# Substitutions in a minibinder against a GNAT acetyltransferase

The target is a putative GNAT superfamily acetyltransferase from Gammaproteobacteria.

Target sequence: MIIRYASADDADAIAALNEVFVSVTSPMGSERFLALFALSSFCLVAENANGLLGFVIAMKNGAPYDNGNYQWFEARVPDMVYVDRIVLASDARGQGIGAKLYGYLAELAAGSDCQTMTAEMDIDPPNEHSVYFHKKSGFAEIGQRTLDSGKRVSMQSVALTKLTTL

Starting binder sequence: RTRIGFYADEERELKIVIKLEPKIIKGELLFEVYYRITLKGDTIEERKYFKTEEEAEALVEELEAIR

Predicted starting complex, target first:
């Protein structure tokens, strides 16, 4: 298995994987990915000989990202790395790939003066796999938002030192 | 502008981290290339400074060719 920085050439594979999970993420075609990629400070892919296993997109403070969850964190959390999304292929689940993506992201973010990783999670309906994974990684709730749709999200953070322990 | 490279191959036990960053040191613009290469548990970590971006990018391309 290889984990590496994404490139523009990954756009179609990333968009196709995101479409499988669009009900728990948001729409992201190839053009939208390239726009988010340009806003991102970190973008990693996990892959094997059979193809893409997962990806993560993350932003630091100061990105011109017009997203209410990002802006909520940016107003409250200095020196953050915000996880816009992390998506795993269905056949990649249960292999620790999510933990590896977060671990390498945390390493890169710590090397770029970040101190805190932030992410939101759906409360109702909850994504049970995501909830278990984030809790095990040491994320704690720092607030909640009700979106314009009426959807509720848990605003969570973790110190990068908890993700990069030897 | 800061440029970051990352590559981890678990089967070869190879990890490469690269950061190219412009810096002003004693009033001069320099291009710092930080890199860390781990292969089968052995780690090399270096910082190098170049007067031109082209020289710094050439080192980054050499490091990426290790992949």
């Amino acid at each position: 298995m290889i984990i590496r920085y994404a490139s523009a050439d990954d756009a179609d594979a990333i968009a196709a994987l995101n479409e499988v999970f669009v009900s728990v993420t948001s729409p992201m075609g190839s053009e939208r990915f390239l726009a988010l990629f340009a806003l991102s400070s970190f973008c990693l892919v996990a892959e094997n000989a059979n193809g893409l296993l997962g990806f993560v997109i993350a932003m630091k403070n100061g990105a011109p990202y017009d997203n209410g969850n990002y802006q909520w964190f940016e107003a409250r959390v200095p020196d953050m790395v915000y996880v816009d999304r992390i998506v795993l292929a269905s056949d990649a689940r249960g292999q620790g790939i999510g933990a590896k993506l977060y671990g390498y992201l945390a390493e890169l973010a710590a090397g770029s003066d970040c101190q805190t990783m932030t992410a939101e999670m759906d409360i109702d309906p909850p994504n049970e796999h995501s909830v278990y994974f984030h809790k095990k990684s040491g994320f704690a709730e720092i607030g909640q938002r009700t979106l314009d749709s009426g959807k509720r999200v848990s605003m969570q953070s973790v110190a990068l030192t908890k993700l990069t322990t030897l | 502008r800061t440029r970051i490279g990352f590559y981890a191959d678990e089967e070869r036990e190879l990890k490469i981290v690269i950061k190219l960053e412009p810096k002003i040191i004693k009033g001069e613009l320099l291009f710092e290339v930080y890199y860390r290469i781990t292969l089968k548990g052995d780690t090399i970590e270096e910082r190098k400074y170049f007067k031109t971006e082209e020289e710094a990018e050439a080192l980054v391309e050499e490091l990426e060719a290790i992949r």

Every structure and binding outcome here comes from computational prediction, not from measurement.

## Variant 1: D9->I + V17->R

What D9->I + V17->R does is sharply reduce predicted binding. In the starting binder, D9 on the first strand rests against target I2, while V17 on the second grazes target E107 and L108. The variant has no reliable bound model. Arginine may be too bulky beside the target helix, but either substitution could be responsible. The starting design remains the current lead.

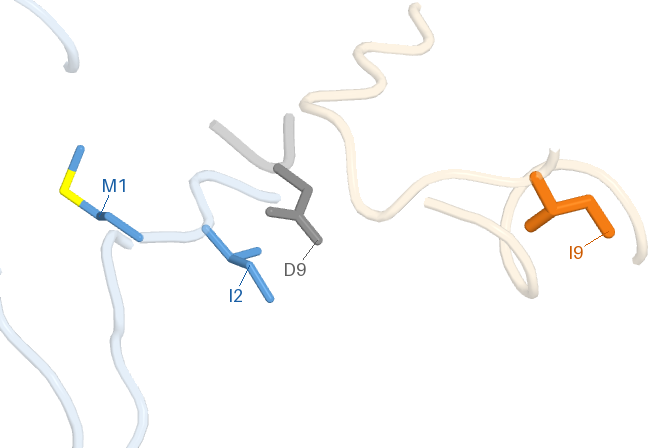
D9->I overlaid on the earlier pose near target M1 and I2, with the old side chain gray, the new one orange and target residues blue. These views use one predicted model apiece and draw its polar contacts as dashes; a bond that most other predictions lack is treated as absent in the text.

## Variant 2: F6->L + E10->S

The bottom line on F6->L + E10->S is much poorer predicted binding. Binder F6 nestles among target I3, R4, L44, Y104 and L108, and its backbone hydrogen-bonds to that of target Y5. Binder E10, in a loop, pairs its backbone with target M1 and forms a salt bridge to target K100. The variant cannot be placed with confidence. Leucine may underfill the hydrophobic site, and serine has no charge to offer, but the effects are not separable.

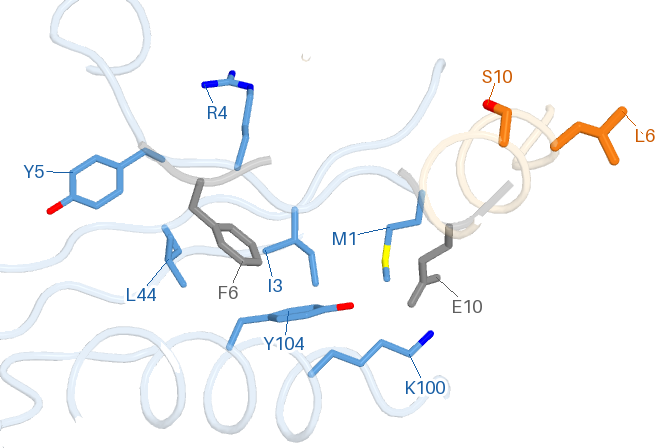
F6->L + E10->S overlaid on the earlier pose, with target M1, I3, L44, K100 and Y104.

## Variant 3: F6->P + E28->K

Modelled binding under F6->P + E28->K is severely impaired, and no credible complex emerges. Binder E28, on the third strand, has no lasting contact with the target, so suspicion falls on position 6. Proline removes the aromatic ring and also the backbone NH that a strand uses for pairing, although the charge reversal may contribute.

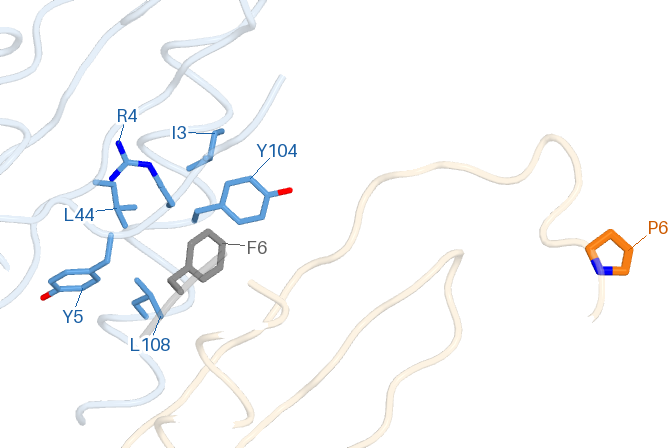
F6->P overlaid on the earlier pose, with target I3, Y5, L44 and Y104.

## Variant 4: F6->Y + E10->K

Should the binder carry F6->Y + E10->K, its affinity is expected to fall steeply. Tyrosine brings a hydroxyl into the largely nonpolar surroundings of binder F6, and lysine puts a positive charge where binder E10 attracts target K100. Either could be costly, but the variant's position is too uncertain to tell. The starting design is still the current lead.

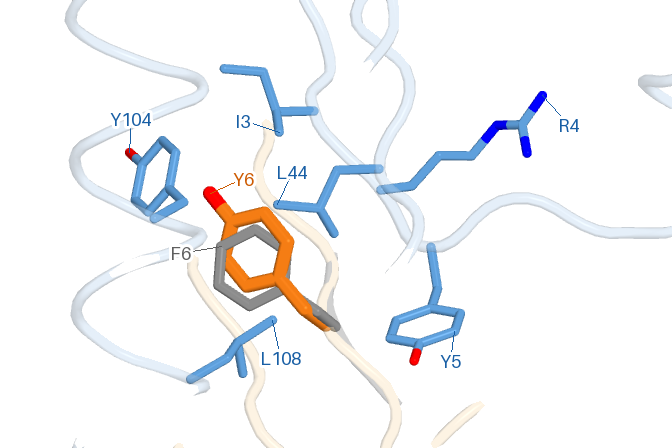
F6->Y overlaid on the earlier pose, with target I3, L44, Y104 and L108.

## Variant 5: K19->R

The predicted outcome of K19->R is a more stable complex. On the binder's second strand, K19 donates a hydrogen bond to the backbone of target G111, near the end of a helix. Arginine keeps that bond and also lies against the glycine, while binder I4 gains contact with target L108. The flat guanidinium group plausibly suits a surface where glycine leaves the backbone exposed. This variant becomes the current lead.

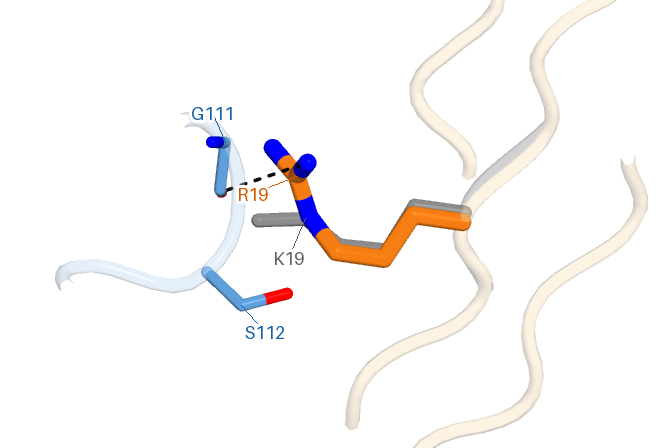
K19->R beside target G111 and S112.

## Variant 6: D9->W

In essence, D9->W greatly reduces predicted binding. Binder D9 lies against target I2, whereas the tryptophan variant finds no convincing placement. A hydrophobic neighbour does not guarantee that a large hydrophobic residue will fit. The indole may be awkward here, or aspartate may support the adjoining loop. The substitution is dropped.

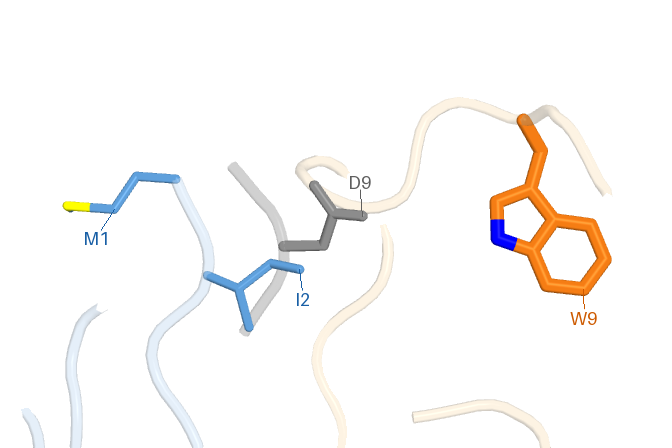
D9->W overlaid on the earlier pose, with target M1 and I2.

## Variant 7: F6->V + E10->S

The verdict on F6->V + E10->S is far poorer computed binding, with no dependable bound structure. Valine favors strands, but probably cannot reach as far toward target L44, Y104 and L108 as phenylalanine does. Serine again gives up the charge that pairs with target K100. Because variant 2 also contains E10->S, neither result isolates the cost of shrinking binder F6.

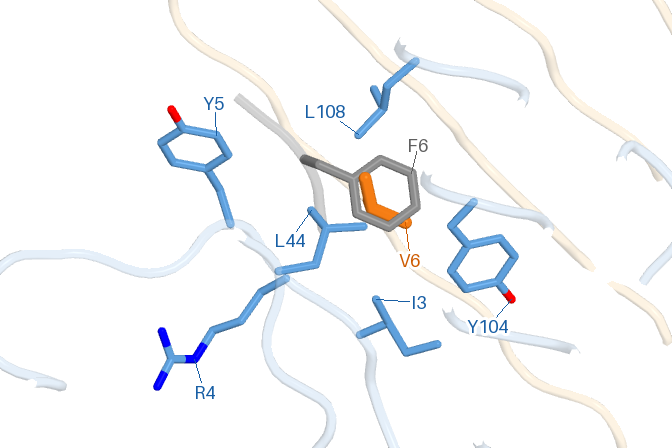
F6->V among target I3, L44, Y104 and L108.

## Variant 8: I4->A + R36->K

Predicted binding under I4->A + R36->K is strongly impaired. In the current lead, I4 on the first strand contacts target Y5, F42 and L108, while R36 on the third only brushes target E107. Alanine would strip away most of that hydrophobic contact, and lysine keeps the charge with less reach. Without a trustworthy model of the complex, the blame cannot be divided.

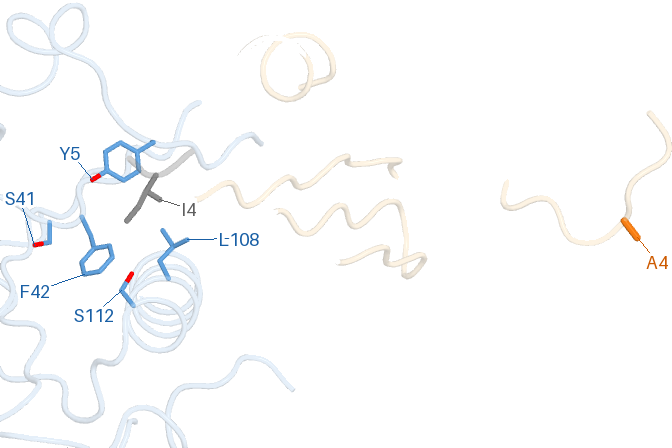
I4->A overlaid on the earlier pose, with target Y5, F42 and L108.

## Variant 9: I4->W + F6->Y

If the binder carries I4->W + F6->Y, its computed affinity drops sharply. Binder I4 and F6 project from the same face of their strand and both touch target L108. Enlarging both may overcrowd this patch, and the hydroxyl may carry its own penalty. The new contacts cannot be established, and both substitutions are set aside.

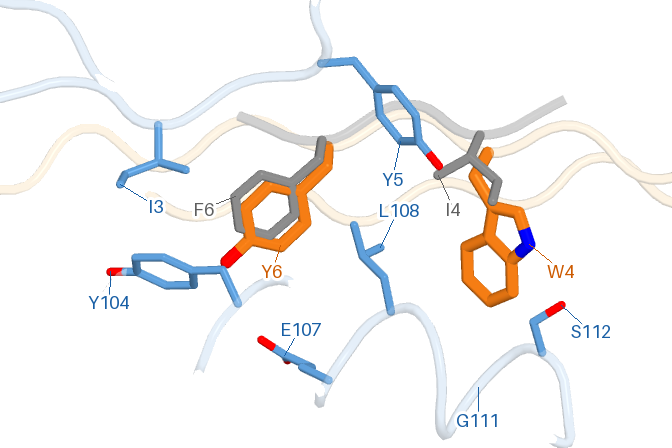
I4->W + F6->Y with target I3, Y5, Y104 and L108.

## Variant 10: I4->T + R67->Q

The modelled result of I4->T + R67->Q is a less stable complex. Threonine keeps contact with target Y5 but loses target F42 and L108. Binder F6 also parts from target L44, and binder R19 loses its hydrogen bond to target G111. At the binder's C terminus, glutamine removes a positive charge near target R4 and makes no persistent contact. That should relieve repulsion, so the smaller, more polar threonine is the likelier cause. Variant 5 remains the current lead.

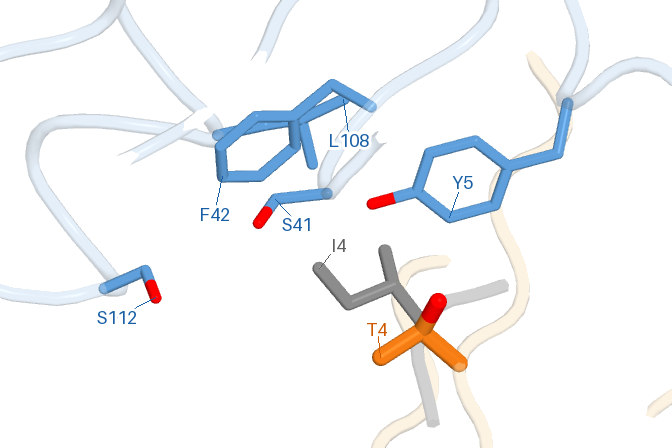
I4->T with target Y5, F42 and L108.

## Variant 11: A8->Y + K15->R

What A8->Y + K15->R does is boost predicted binding. Binder A8, on the first strand, pairs its backbone with target I3 and touches target Y104. Tyrosine retains both interactions and adds packing against target I3. On the second strand, arginine reproduces the lysine's contact with target Y104 and salt bridge to target E107. Binder E10 no longer lies against target K100.

The new ring plausibly covers hydrophobic surface that alanine leaves open, though its share of the gain is not isolated. Both substitutions enter the current lead.

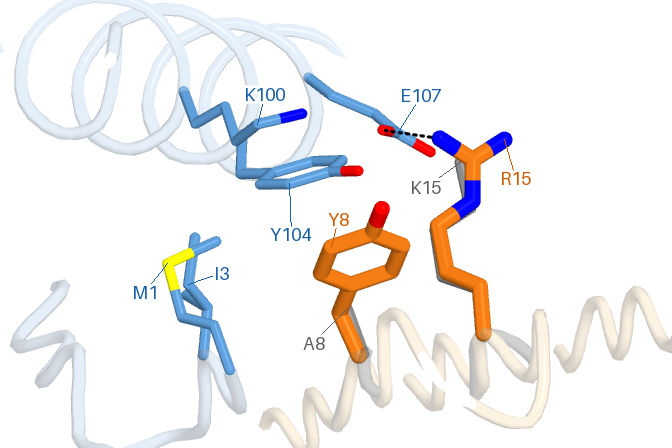
A8->Y + K15->R with target I3, K100, Y104 and E107.

## Variant 12: Y7->V + E10->L

The bottom line on Y7->V + E10->L is much weaker predicted binding. Binder Y7 leans on target I2 from the opposite face of the first strand, and binder E10 meets target M1 through packing and a backbone hydrogen bond. The variant has no well-defined placement. Valine may cover less of target I2, while leucine may suit the loop less than a charged residue does.

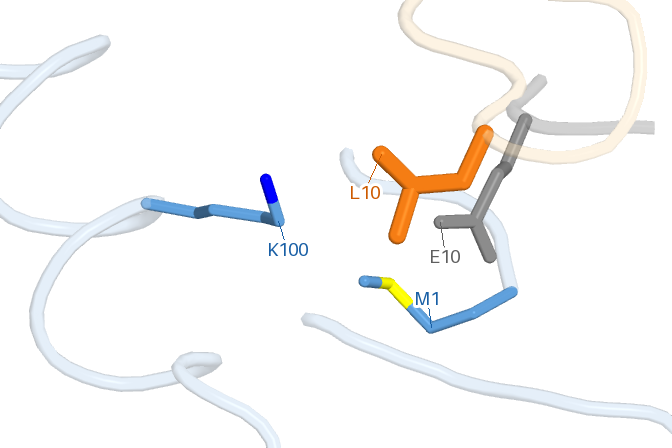
E10->L near target M1 and K100.

## Variant 13: Y7->F + R19->T

Computed binding under Y7->F + R19->T is badly impaired, leaving the complex unresolved. Phenylalanine retains the ring that meets target I2 and lacks only the hydroxyl. Threonine is probably too short to reach the backbone of target G111, as both lysine and arginine do. That is the more obvious loss, but a role for the hydroxyl cannot be excluded.

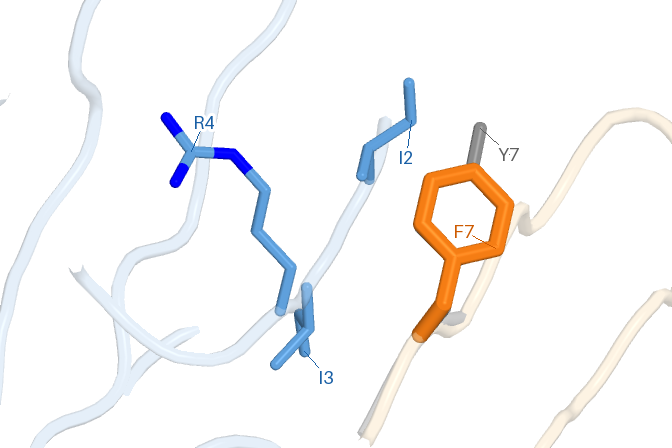
Y7->F beside target I2, I3 and R4.

## Variant 14: F6->L + Y8->L

Should the binder carry F6->L + Y8->L, its affinity is predicted to plunge. Both binder rings contact target I3 and Y104, linking a target strand and helix. With two leucines, no reliable arrangement is found. Hydrophobicity alone appears insufficient, and the size or flatness of at least one ring probably matters.

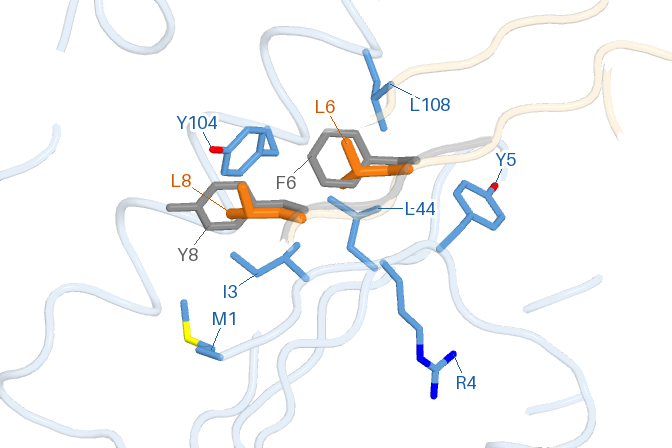
F6->L + Y8->L with target I3, L44, Y104 and L108.

## Variant 15: I4->L + R36->K

The expected outcome of I4->L + R36->K is a greatly destabilized complex. Leucine still touches target Y5 and F42 but misses target L108. Binder R36 forms a salt bridge to target E107 in the current lead, whereas lysine holds no stable contact. Binder F6 also gains packing on target Y5 and loses target L44. Two conservative substitutions thus disturb both hydrophobic and charged contacts, suggesting that shape matters as well as chemical class.

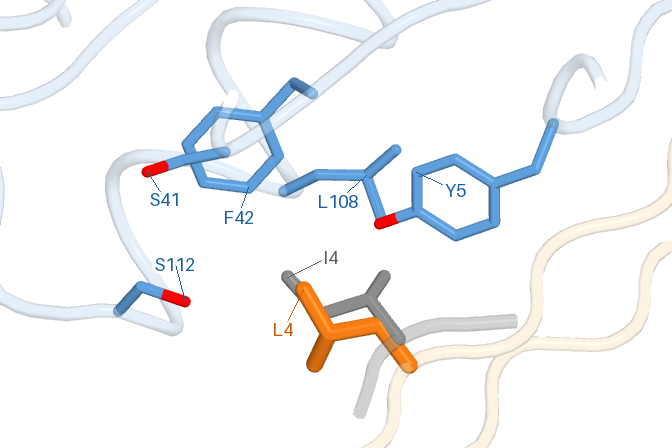
I4->L with target Y5, F42 and L108.

## Variant 16: I4->V + Y8->R

In short, I4->V + Y8->R cuts predicted binding drastically. Valine is one carbon smaller than the isoleucine that spans target Y5, F42 and L108. Arginine replaces the ring against target I3 and Y104 with a flexible, charged chain. Either could loosen the packing, though the bound model is too uncertain to show it. Variant 11 remains the current lead.

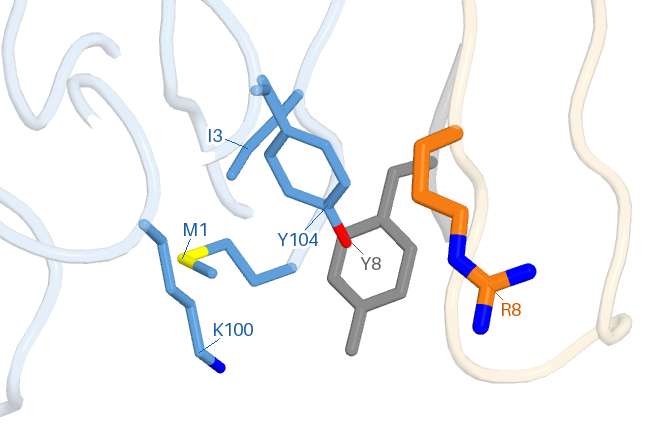
Y8->R with target M1, I3, K100 and Y104.

## Variant 17: E13->D + R15->K

The verdict on E13->D + R15->K is improved predicted binding. Position 13, on the binder's second strand, makes no sustained target contact as either glutamate or aspartate. Restoring lysine at position 15 keeps the salt bridge to target E107 but gives up packing against target Y104. These contacts do not explain the gain, though arginine is evidently dispensable here. Both substitutions pass into the current lead.

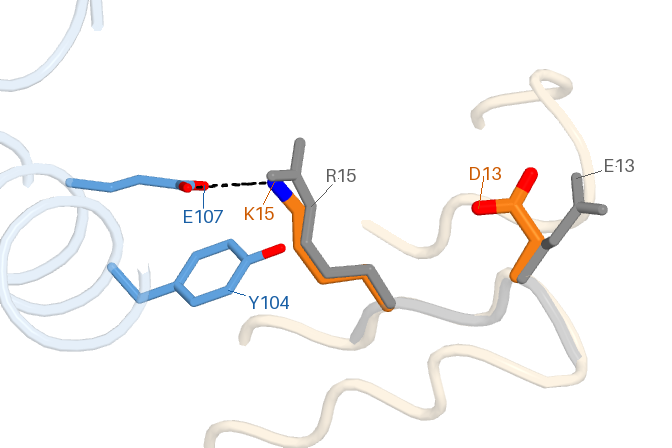
E13->D + R15->K with target Y104 and E107.

## Variant 18: F6->Y

Modelled binding under F6->Y is severely impaired. In the current lead, F6 is surrounded by target I3, R4, Y5, L44, Y104 and L108, and adding a single hydroxyl leaves no credible complex. Unlike variants 4 and 9, this one isolates the substitution. The pocket presumably lacks either room for the hydroxyl or a partner to replace its hydrogen bonds with water. Phenylalanine stays.

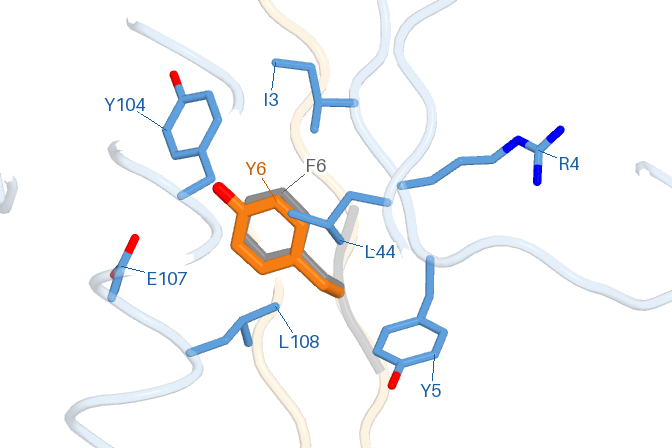
F6->Y among target I3, Y5, L44, Y104 and L108.

## Variant 19: F6->I + Y7->N

If the binder carries F6->I + Y7->N, its expected affinity falls steeply, and its placement becomes uncertain. Branched isoleucine probably fits the phenylalanine pocket poorly. Asparagine offers target I2 little nonpolar surface and is less inclined than tyrosine to form a strand. Either may contribute, and neither is kept.

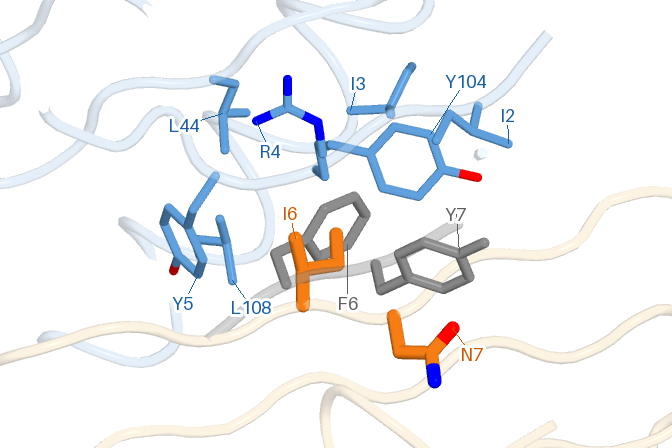
F6->I + Y7->N with target I2, I3, L44, Y104 and L108.

## The final design

The best design is variant 17, predicted to bind far better than the start, with a confidently modelled interface. Its net substitutions are A8->Y + E13->D + K19->R, since position 15 returns to lysine.

Final binder sequence: RTRIGFYYDEERDLKIVIRLEPKIIKGELLFEVYYRITLKGDTIEERKYFKTEEEAEALVEELEAIR

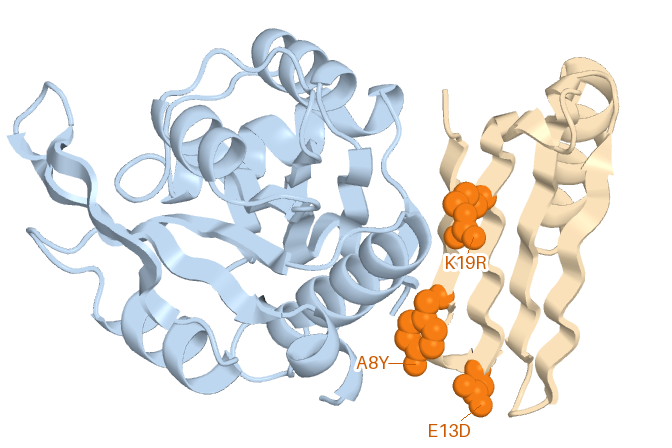
The whole final complex, with the target pale blue, the binder pale orange and side chains that differ from the start as orange spheres.

## What this target wants from a binder

The predictions favor a binder strand paired with the target's N-terminal segment, with backbone hydrogen bonds from binder positions 6, 8 and 10 to target Y5, I3 and M1, respectively. One face of that strand carries the hydrophobic interface: isoleucine at 4 for target Y5, F42 and L108, phenylalanine at 6 for the pocket between the target's sheet and helix, and tyrosine at 8 for target I3 and Y104. On the other face, binder Y7 and D9 meet target I2, followed by binder E10 against target M1.

Around this core, the models favor long, positively charged side chains. Binder K15 and R36 pair with target E107, and arginine at 19 outperforms lysine against target G111. Binder D13 belongs to the best design but has no evident interface role.

The clearest substitutions to avoid are F6->Y and D9->W, each highly damaging to predicted binding on its own. Every variant replacing binder I4, Y7, E10 or R36 also ranks lower, as do those with a nonaromatic residue at 6, leucine or arginine at 8, or threonine at 19. Those results come from paired substitutions, so they argue for keeping the favored residues without establishing the cost of each change.